# Reading a minibinder's interface with a bacterial oxidase-family protein

The target is a bacterial pyridoxamine 5'-phosphate oxidase N-terminal domain-containing protein, and the binder is a 68-residue minibinder.

Target sequence: MFGTPAFDAFVTEHRWAVVTTVRKSGQPSSTLVAYARDGDSLIVSTMRKFAKVKMLDRDPRITVTVISNREPFNFITVEGTATIERDYAAILEPTKKVFQALAAINYKEPEDIPAWLESQGRVIVRVHPDRVYGVIR

Starting binder sequence: GEPKVRVHLSFIMGGFDWDDGTVDLSASEIRRWLDMLESLRKSGSITEESYERNRAILLEALEEAEAQ

Folding the sequences together gives this model.
């Protein structure tokens, strides 16, 4: 699904990624996000006014690099395209999956997720993979 | 419309999604972002140092926006 079985397991077992998007100038822009797996996609909860969302609206190319923070520093990179899901009702379930993934690192979810979504102007960035590569040792 | 100030942010707004770039914000938008920053602090999603740094940036921007 995400490359080999080893790559697939690695994606499921991790929470933090560097995402790279493309500025208008063509310059790559990299930021850190938490992500979750949703079937054959990766999903990221972020704010609709953030620069990465504007970049993806113009140029949907996205790279997601997941690394282990312990030796031997295994990593995978997912290359693909992003779609932006903006409807608050439609993003409720993907958002819950993001918080389920974050629970593994003791991040507390909001008491009222629907209200949190609206108050922060949240969207879901959905990454559709085209190519997966990396090093798992 | 309402005058906007260019703000350079480099912090976690949801506790798990960083953004590093400039955003054009009006005074009313800066106030809303200050409220969101308070929520992140209360939930423990950011460190006190990150909170104070970003609050100072937003307050300075608010002063500038209101002076226009």
């Amino acid at each position: 699904m995400f490359g080999t079985p080893a790559f697939d397991a690695f994606v499921t077992e991790h929470r933090w990624a560097v995402v790279t998007t493309v500025r208008k100038s063509g310059q790559p822009s990299s930021t850190l996000v938490a992500y979750a797996r949703d079937g054959d996609s990766l999903i990221v909860s972020t704010m609709r006014k953030f620069a990465k969302v504007k970049m993806l609206d113009r140029d949907p190319r996205i790279t997601v690099t997941v690394i282990s923070n312990r030796e031997p520093f295994n990593f995978i990179t997912v290359e693909g395209t992003a779609t932006i899901e903006r409807d608050y009702a439609a993003i409720l379930e993907p958002t819950k999956k993001v918080f389920q993934a974050l629970a593994a690192i003791n991040y507390k979810e909001p008491e009222d997720i629907p209200a949190w979504l609206e108050s922060q102007g949240r969207v879901i960035v959905r990454v559709h993979p085209d190519r997966v590569y990396g090093v798992i040792r | 419309g309402e005058p906007k100030v260019r703000v350079h942010l480099s912090f976690i707004m949801g506790g798990f999604d960083w953004d590093d770039g400039t955003v054009d914000l009006s005074a009313s938008e800066i106030r809303r972002w200050l409220d969101m920053l308070e929520s992140l602090r209360k939930s423990g999603s950011i460190t006190e140092e990150s909170y104070e740094r970003n609050r100072a940036i937003l307050l300075e921007a608010l002063e500038e926006a209101e002076a226009q």

On the target, the site includes strand residues W16, T31 to A34, S45 to M47 and R122. Loops supply K49, F50 and Y107, while helices add A51, K52, K54, F99, L102, W116, S119 and Q120. The surface thus mixes aromatic rings with positive charges.

Every structure and outcome here is a model's prediction, plausible but untested by experiment.

## The second strand and the first helix

Step 1 is V23W, in the binder's second strand. The starting design cannot be placed reliably on the target, so the valine's contacts are unknown. Does binding get worse or better?

Result: Better, the model predicts. The binder now has a defined position, with W23 lying against target F50 and A51 and hydrogen bonding to the backbone of target K49. Tryptophan offers a broad ring and a hydrogen-bond donor, which probably both suit this loop. V23W is carried forward.

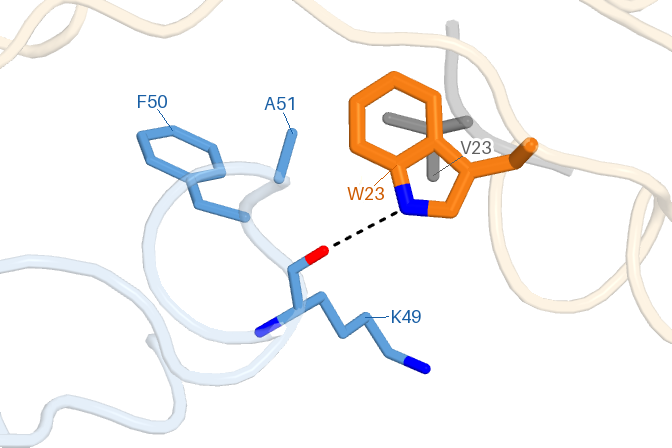
V23W beside target K49, F50 and A51, with the old side chain gray, the new one orange and target residues blue. Here and below, any dashes link polar atoms that lie close in one sampled model; the discussion ignores those that don't recur across predictions.

Step 2 is D17L, in the same strand. The aspartate forms salt bridges with target K52 and R122, hydrogen bonds to T46 and touches F50. Does leucine leave affinity intact?

Result: No, predicted affinity drops. The model can no longer place the binder reliably. Leucine is of similar size but has no charge, so it presumably leaves the target's positive side chains without a partner.

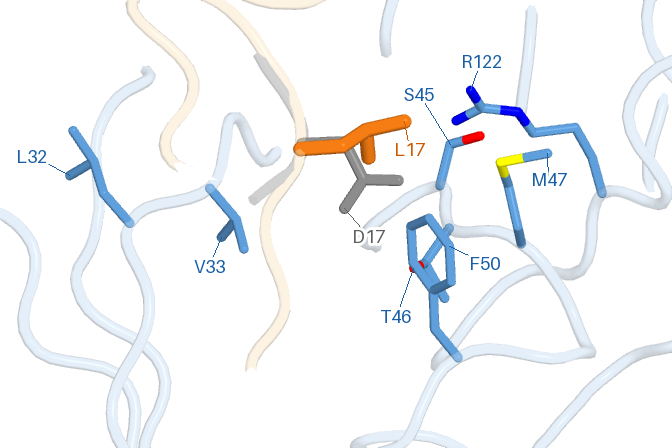
D17L with target T46, M47, F50 and R122 among its neighbours.

Step 3 is D19E, further along the strand. D19 rests against target F50 and A51, hydrogen bonds to the backbone of A51 and K52, and forms a salt bridge with K52. Which binds more strongly, this variant or the best design so far?

Result: The best design so far, by a wide predicted margin. The variant finds no dependable binding position. Glutamate keeps the charge, so its extra length is the likely trouble, carrying the acid group beyond its backbone partners.

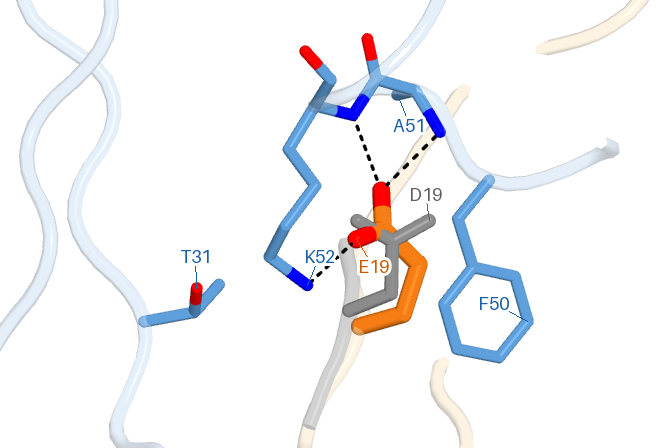
D19E near target T31, F50, A51 and K52.

Step 4 is M36L, in the binder's first helix, where methionine contacts target M47 and K49. Does this substitution tend to improve or spoil binding?

Result: It tends to improve predicted binding. Leucine touches the same residues, so the contacts do not explain the gain, although a less flexible side chain may cost less to hold in place. M36L is kept alongside V23W.

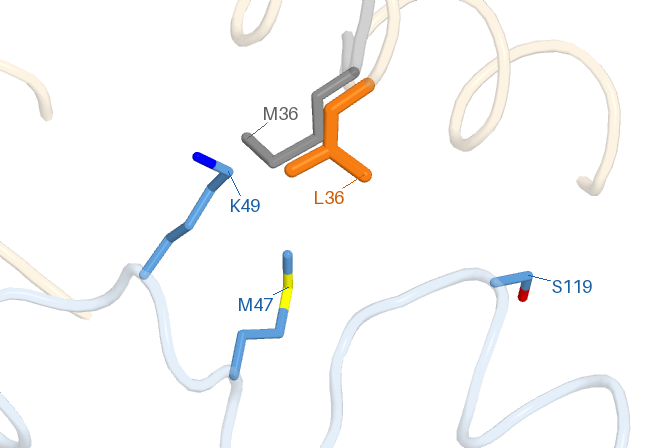
M36L with target M47, K49 and S119.

## Beside target A51 and Q120

Step 5, D19A, trims away the acid group that engages target K52 and the backbone of A51 and K52. Could it cost the binder some grip?

Result: Yes, the modelled grip loosens greatly. No reliable complex emerges. Alanine's methyl group can form neither hydrogen bonds nor a salt bridge, which probably accounts for the loss.

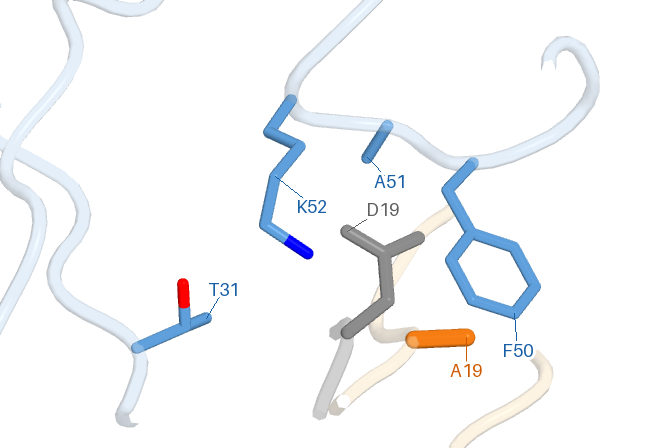
D19A beside target T31, F50, A51 and K52.

Step 6 is G21A, at a second-strand glycine that only grazes target A51. Is binding worse or better with an added methyl group?

Result: Far worse, according to the prediction. The binder's placement becomes uncertain. So faint a contact hardly explains this, but glycine may permit a backbone shape or a close approach that alanine cannot.

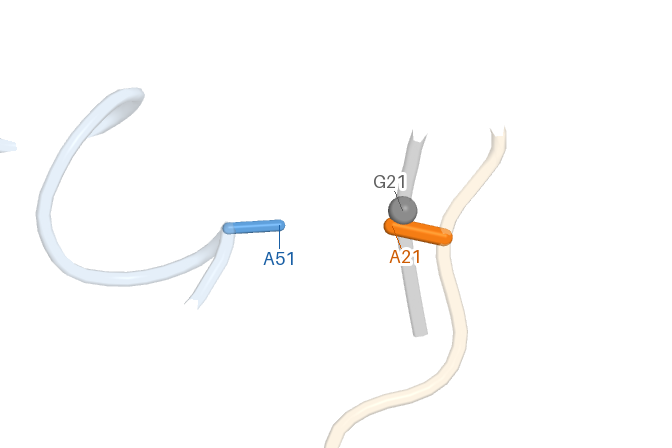
G21A next to target A51.

Step 7, G21V, puts a branched side chain at that same glancing contact with target A51. Does affinity stay intact?

Result: No, predicted affinity falls steeply. Again the model settles on no position. Valine usually suits strands, so this outcome, together with alanine's, suggests that the spot needs glycine's flexibility or small size.

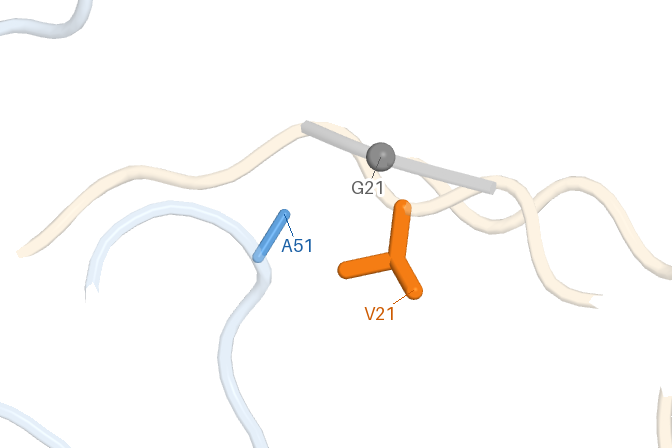
G21V next to target A51.

Step 8 is S45V, in a binder loop whose serine hydrogen bonds to target Q120. How does the variant rank against the best design so far?

Result: The best design so far is predicted to bind more strongly. Valine merely brushes target Q120, and elsewhere binder F16 loses contact with target F99. The missing hydroxyl is a likely cause, perhaps with a small shift of the whole binder.

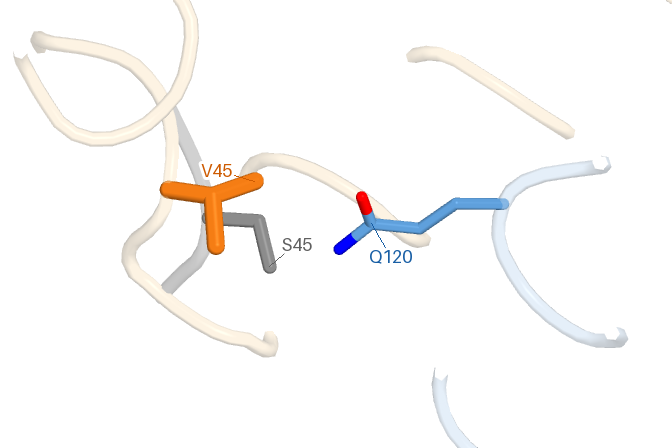
Binder S45V with target Q120.

## The strands against the target's surface

Step 9, D19F, puts an aromatic ring where aspartate touches target F50 and A51 and pairs with K52. Would you expect it to improve or spoil binding?

Result: It is predicted to spoil binding badly. The variant cannot be positioned with any certainty. A ring might seem good company for target F50, but the pocket appears to need a short, charged hydrogen-bond acceptor.

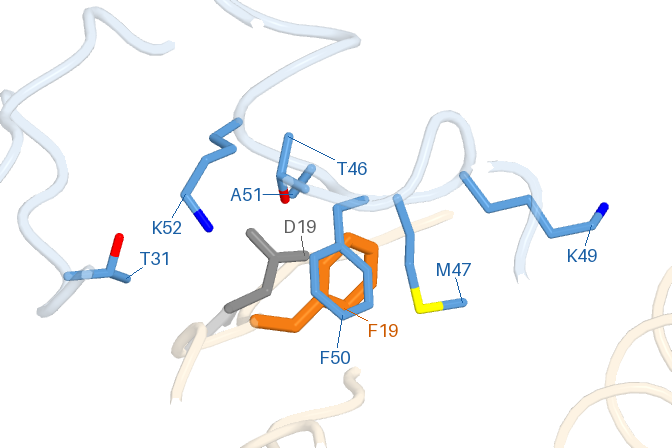
D19F laid onto the earlier design's pose, near target K49, F50, A51 and K52.

Step 10 is W18I. This second-strand tryptophan lies against target W16 and L32, while its backbone hydrogen bonds to target K52 and to the backbone of L32. Could isoleucine weaken the hold?

Result: Yes, the computed hold weakens. Isoleucine touches target T31 and L32, and its backbone bonds to T31 and K52. The target W16 contact and the L32 backbone pairing disappear, and binder F16 no longer nestles against target A34 or F99. The large ring probably helps seat this whole stretch of strand.

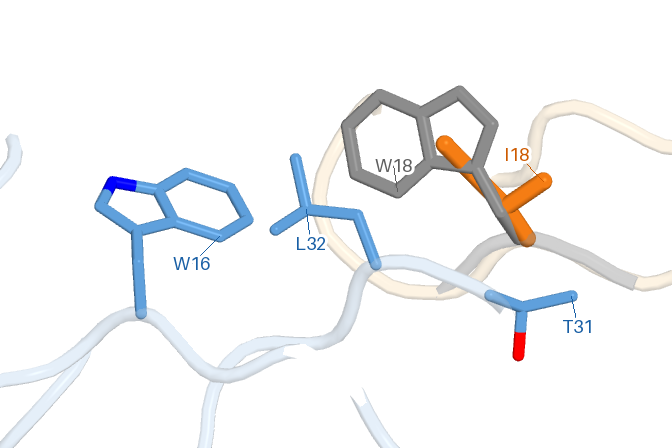
W18I with target W16, T31 and L32.

Step 11 repeats D19E, now with M36L present. The aspartate still engages target F50, A51 and K52. Does binding get worse or better in this setting?

Result: Much worse, the model predicts. Once more there is no trustworthy placement. With alanine and phenylalanine also faring poorly, position 19 seems to require both aspartate's chemistry and its reach.

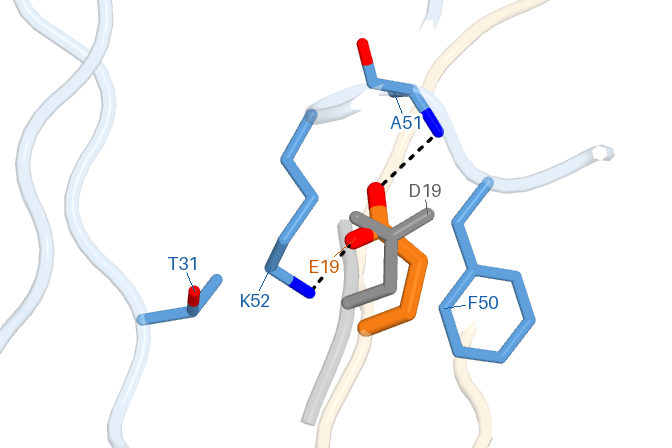
D19E with target T31, F50, A51 and K52.

Step 12 is F11I, in the binder's first strand, where phenylalanine leans on target F50. Is affinity preserved?

Result: No, it is expected to drop. Isoleucine still reaches target F50, so no lost partner explains the result. One possibility is that ring against ring makes a better fit than a branched chain can.

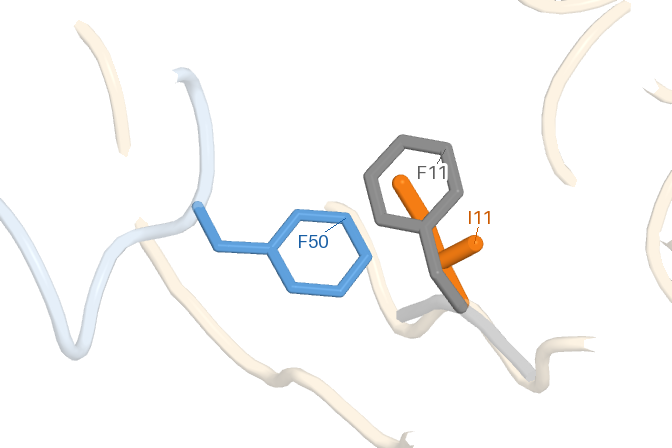
F11I beside target F50.

Step 13 is W23S, replacing the ring that covers target F50 and A51 and bonds to the K49 backbone. Which binds more strongly, the serine variant or the best design so far?

Result: The best design so far is predicted to be far stronger. With serine, as with the starting valine, the binder has no settled position. Neither a small polar nor a small nonpolar residue serves, which points to tryptophan's size and reach.

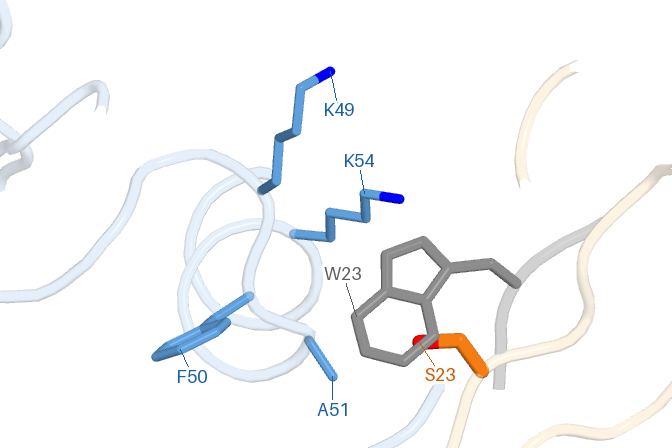
W23S with target K49, F50, A51 and K54.

## Around target M47, K49 and the aromatic pocket

Step 14 is L40S, in the first helix, where leucine contacts target M47 and Q120. Does a small polar residue tend to improve or spoil binding?

Result: It tends to improve binding in the model. Serine gives up target M47 but hydrogen bonds to Q120, while binder W18 loses its contact with target W16. A hydroxyl plausibly suits the glutamine's amide better than a hydrocarbon does. L40S joins the substitutions carried forward.

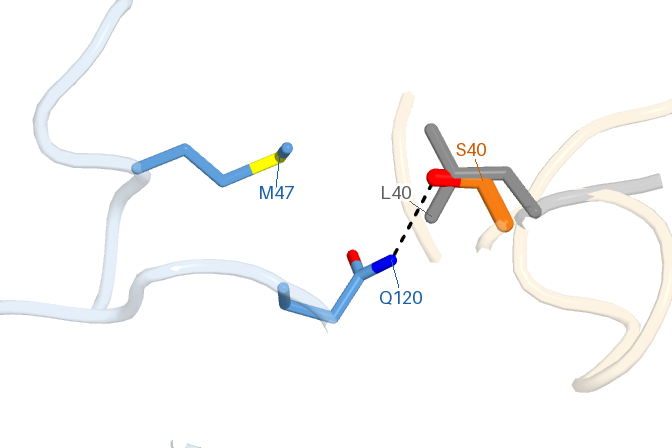
L40S with target M47 and Q120.

Step 15 is G14W, at a binder loop glycine that lightly touches target Y107. Could tryptophan cost the binder some grip?

Result: Yes, the predicted grip loosens sharply. Tryptophan reaches target F99, P110 and W116, and binder F16 gains a contact with target S45. These additions do not explain the loss; the bulky residue may strain a loop that relies on glycine.

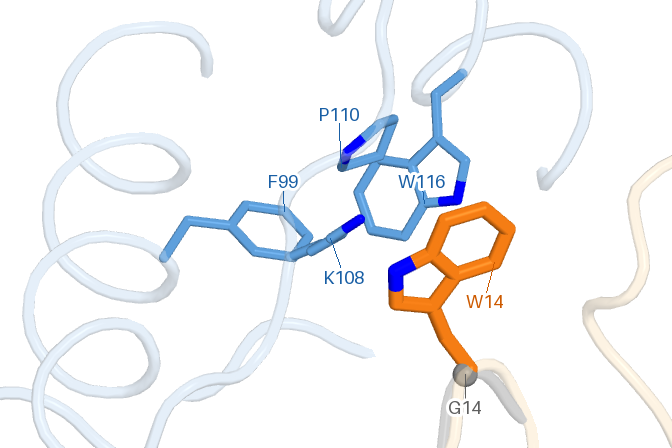
G14W among target F99, K108, P110 and W116.

Step 16 is L36Y. This helix leucine now sits against target M47, K49 and Q120. Does tyrosine make binding worse or better?

Result: Far worse, as modelled. Tyrosine only skims target K49, and binder S40 loses its hydrogen bond to target Q120. An unfavorable approach between binder R32 and target K49 also vanishes, consistent with an oversized ring pushing the helix away.

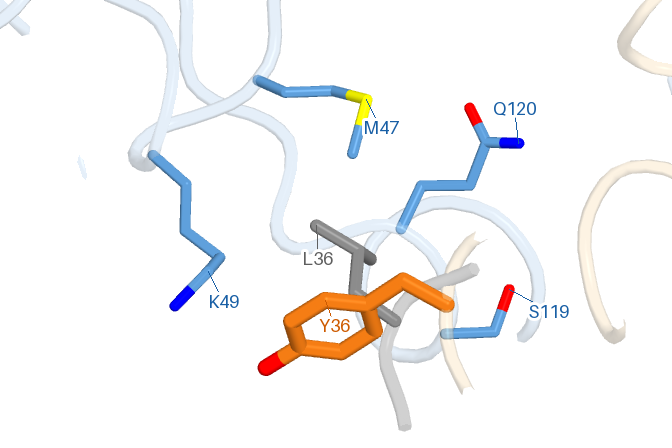
L36Y near target M47, K49, S119 and Q120.

Step 17 is F16M, in the second strand. Binder F16 fills a pocket of target W16, A34, F99, L102, Y107, W116 and R122, and pairs with the backbone of A34. Does methionine leave affinity intact?

Result: No, computed affinity declines. Methionine keeps the backbone pairing but lies against only target F99, Y107 and W116, and the backbone of binder G15 loses its hydrogen bond to target Y107. A slender chain probably fills this wide pocket less well than a ring.

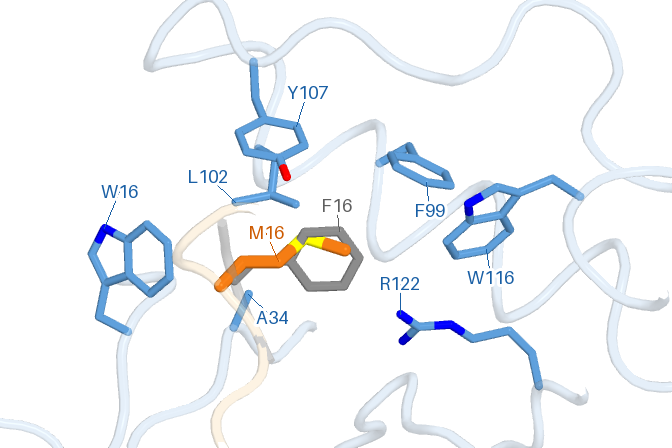
Binder F16M among target W16, A34, F99, L102, Y107, W116 and R122.

Step 18 is M13V, at a first-strand methionine touching target M47 and F50. Which ranks higher, the variant or the best design so far?

Result: The best design so far, with much stronger predicted binding. Valine keeps both neighbours, while the hydrogen bond to target Q120 passes from binder S40 to binder S45. The contacts leave so large a loss unexplained, though the shorter side chain may alter how the binder sits.

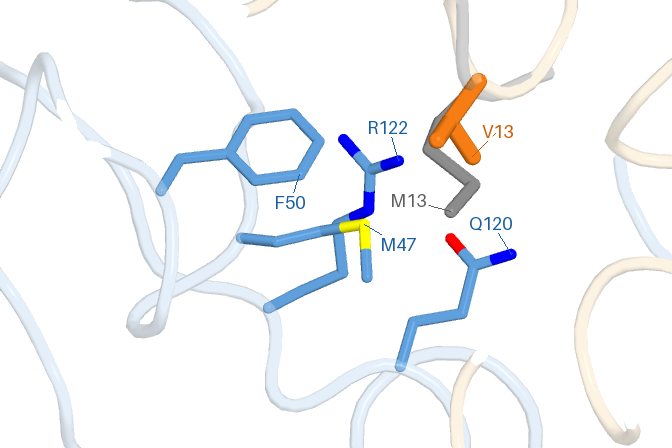
M13V with target M47, F50, Q120 and R122.

Step 19 is R32E, in the first helix, where arginine lies close to the likewise positive target K49. Does reversing the charge improve or spoil binding?

Result: It is predicted to improve it. Binder E32 forms a salt bridge with target K49. Nearby, binder W33 gains contact with target F50, and binder L36 parts from target K49. Turning repulsion into attraction is the likely benefit, and R32E is kept.

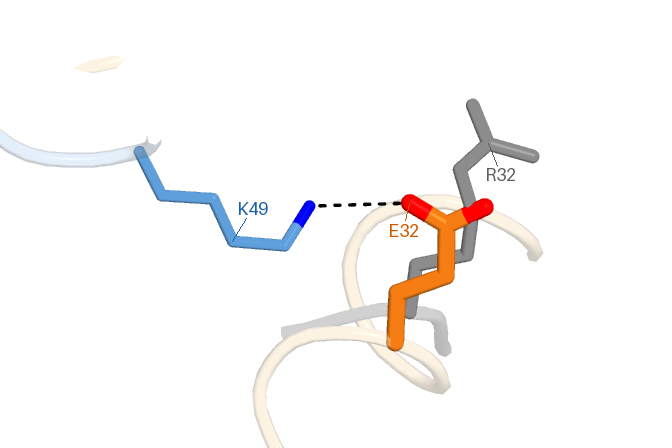
Binder R32E beside target K49.

## The whole interface

The best design overall carries V23W, R32E, M36L and L40S. It is predicted to bind far better than the start, with an interface the model places confidently.

Final binder sequence: GEPKVRVHLSFIMGGFDWDDGTWDLSASEIREWLDLLESSRKSGSITEESYERNRAILLEALEEAEAQ

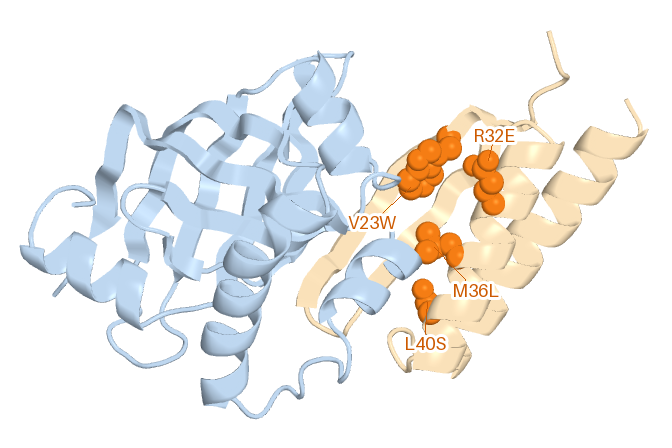
The final complex, with the target pale blue, the binder pale orange and the side chains that differ from the start as orange spheres.

What does this target want from a binder? The predictions favor a strand that pairs with the backbone of target L32 and A34. On it, binder F16 fills the aromatic pocket, W18 appears to help seat the strand, and D17 and D19 meet the target's positive charges and hydrogen-bond donors. Around target F50, they favor large nonpolar side chains, supplied by binder F11, M13 and W23, with the untested W33 also in contact. Along the binder's helix, they favor an acid at 32 for target K49, leucine at 36 for target M47, and a small hydrogen-bonding residue at 40 for target Q120.

The same predictions argue against lengthening or neutralizing binder D19, making positions 17 or 45 nonpolar, and shrinking the side chains at 11, 13, 16, 18 or 23. They also disfavor a positive charge at binder position 32, a bulky ring at 14 or 36, and even a methyl group at 21.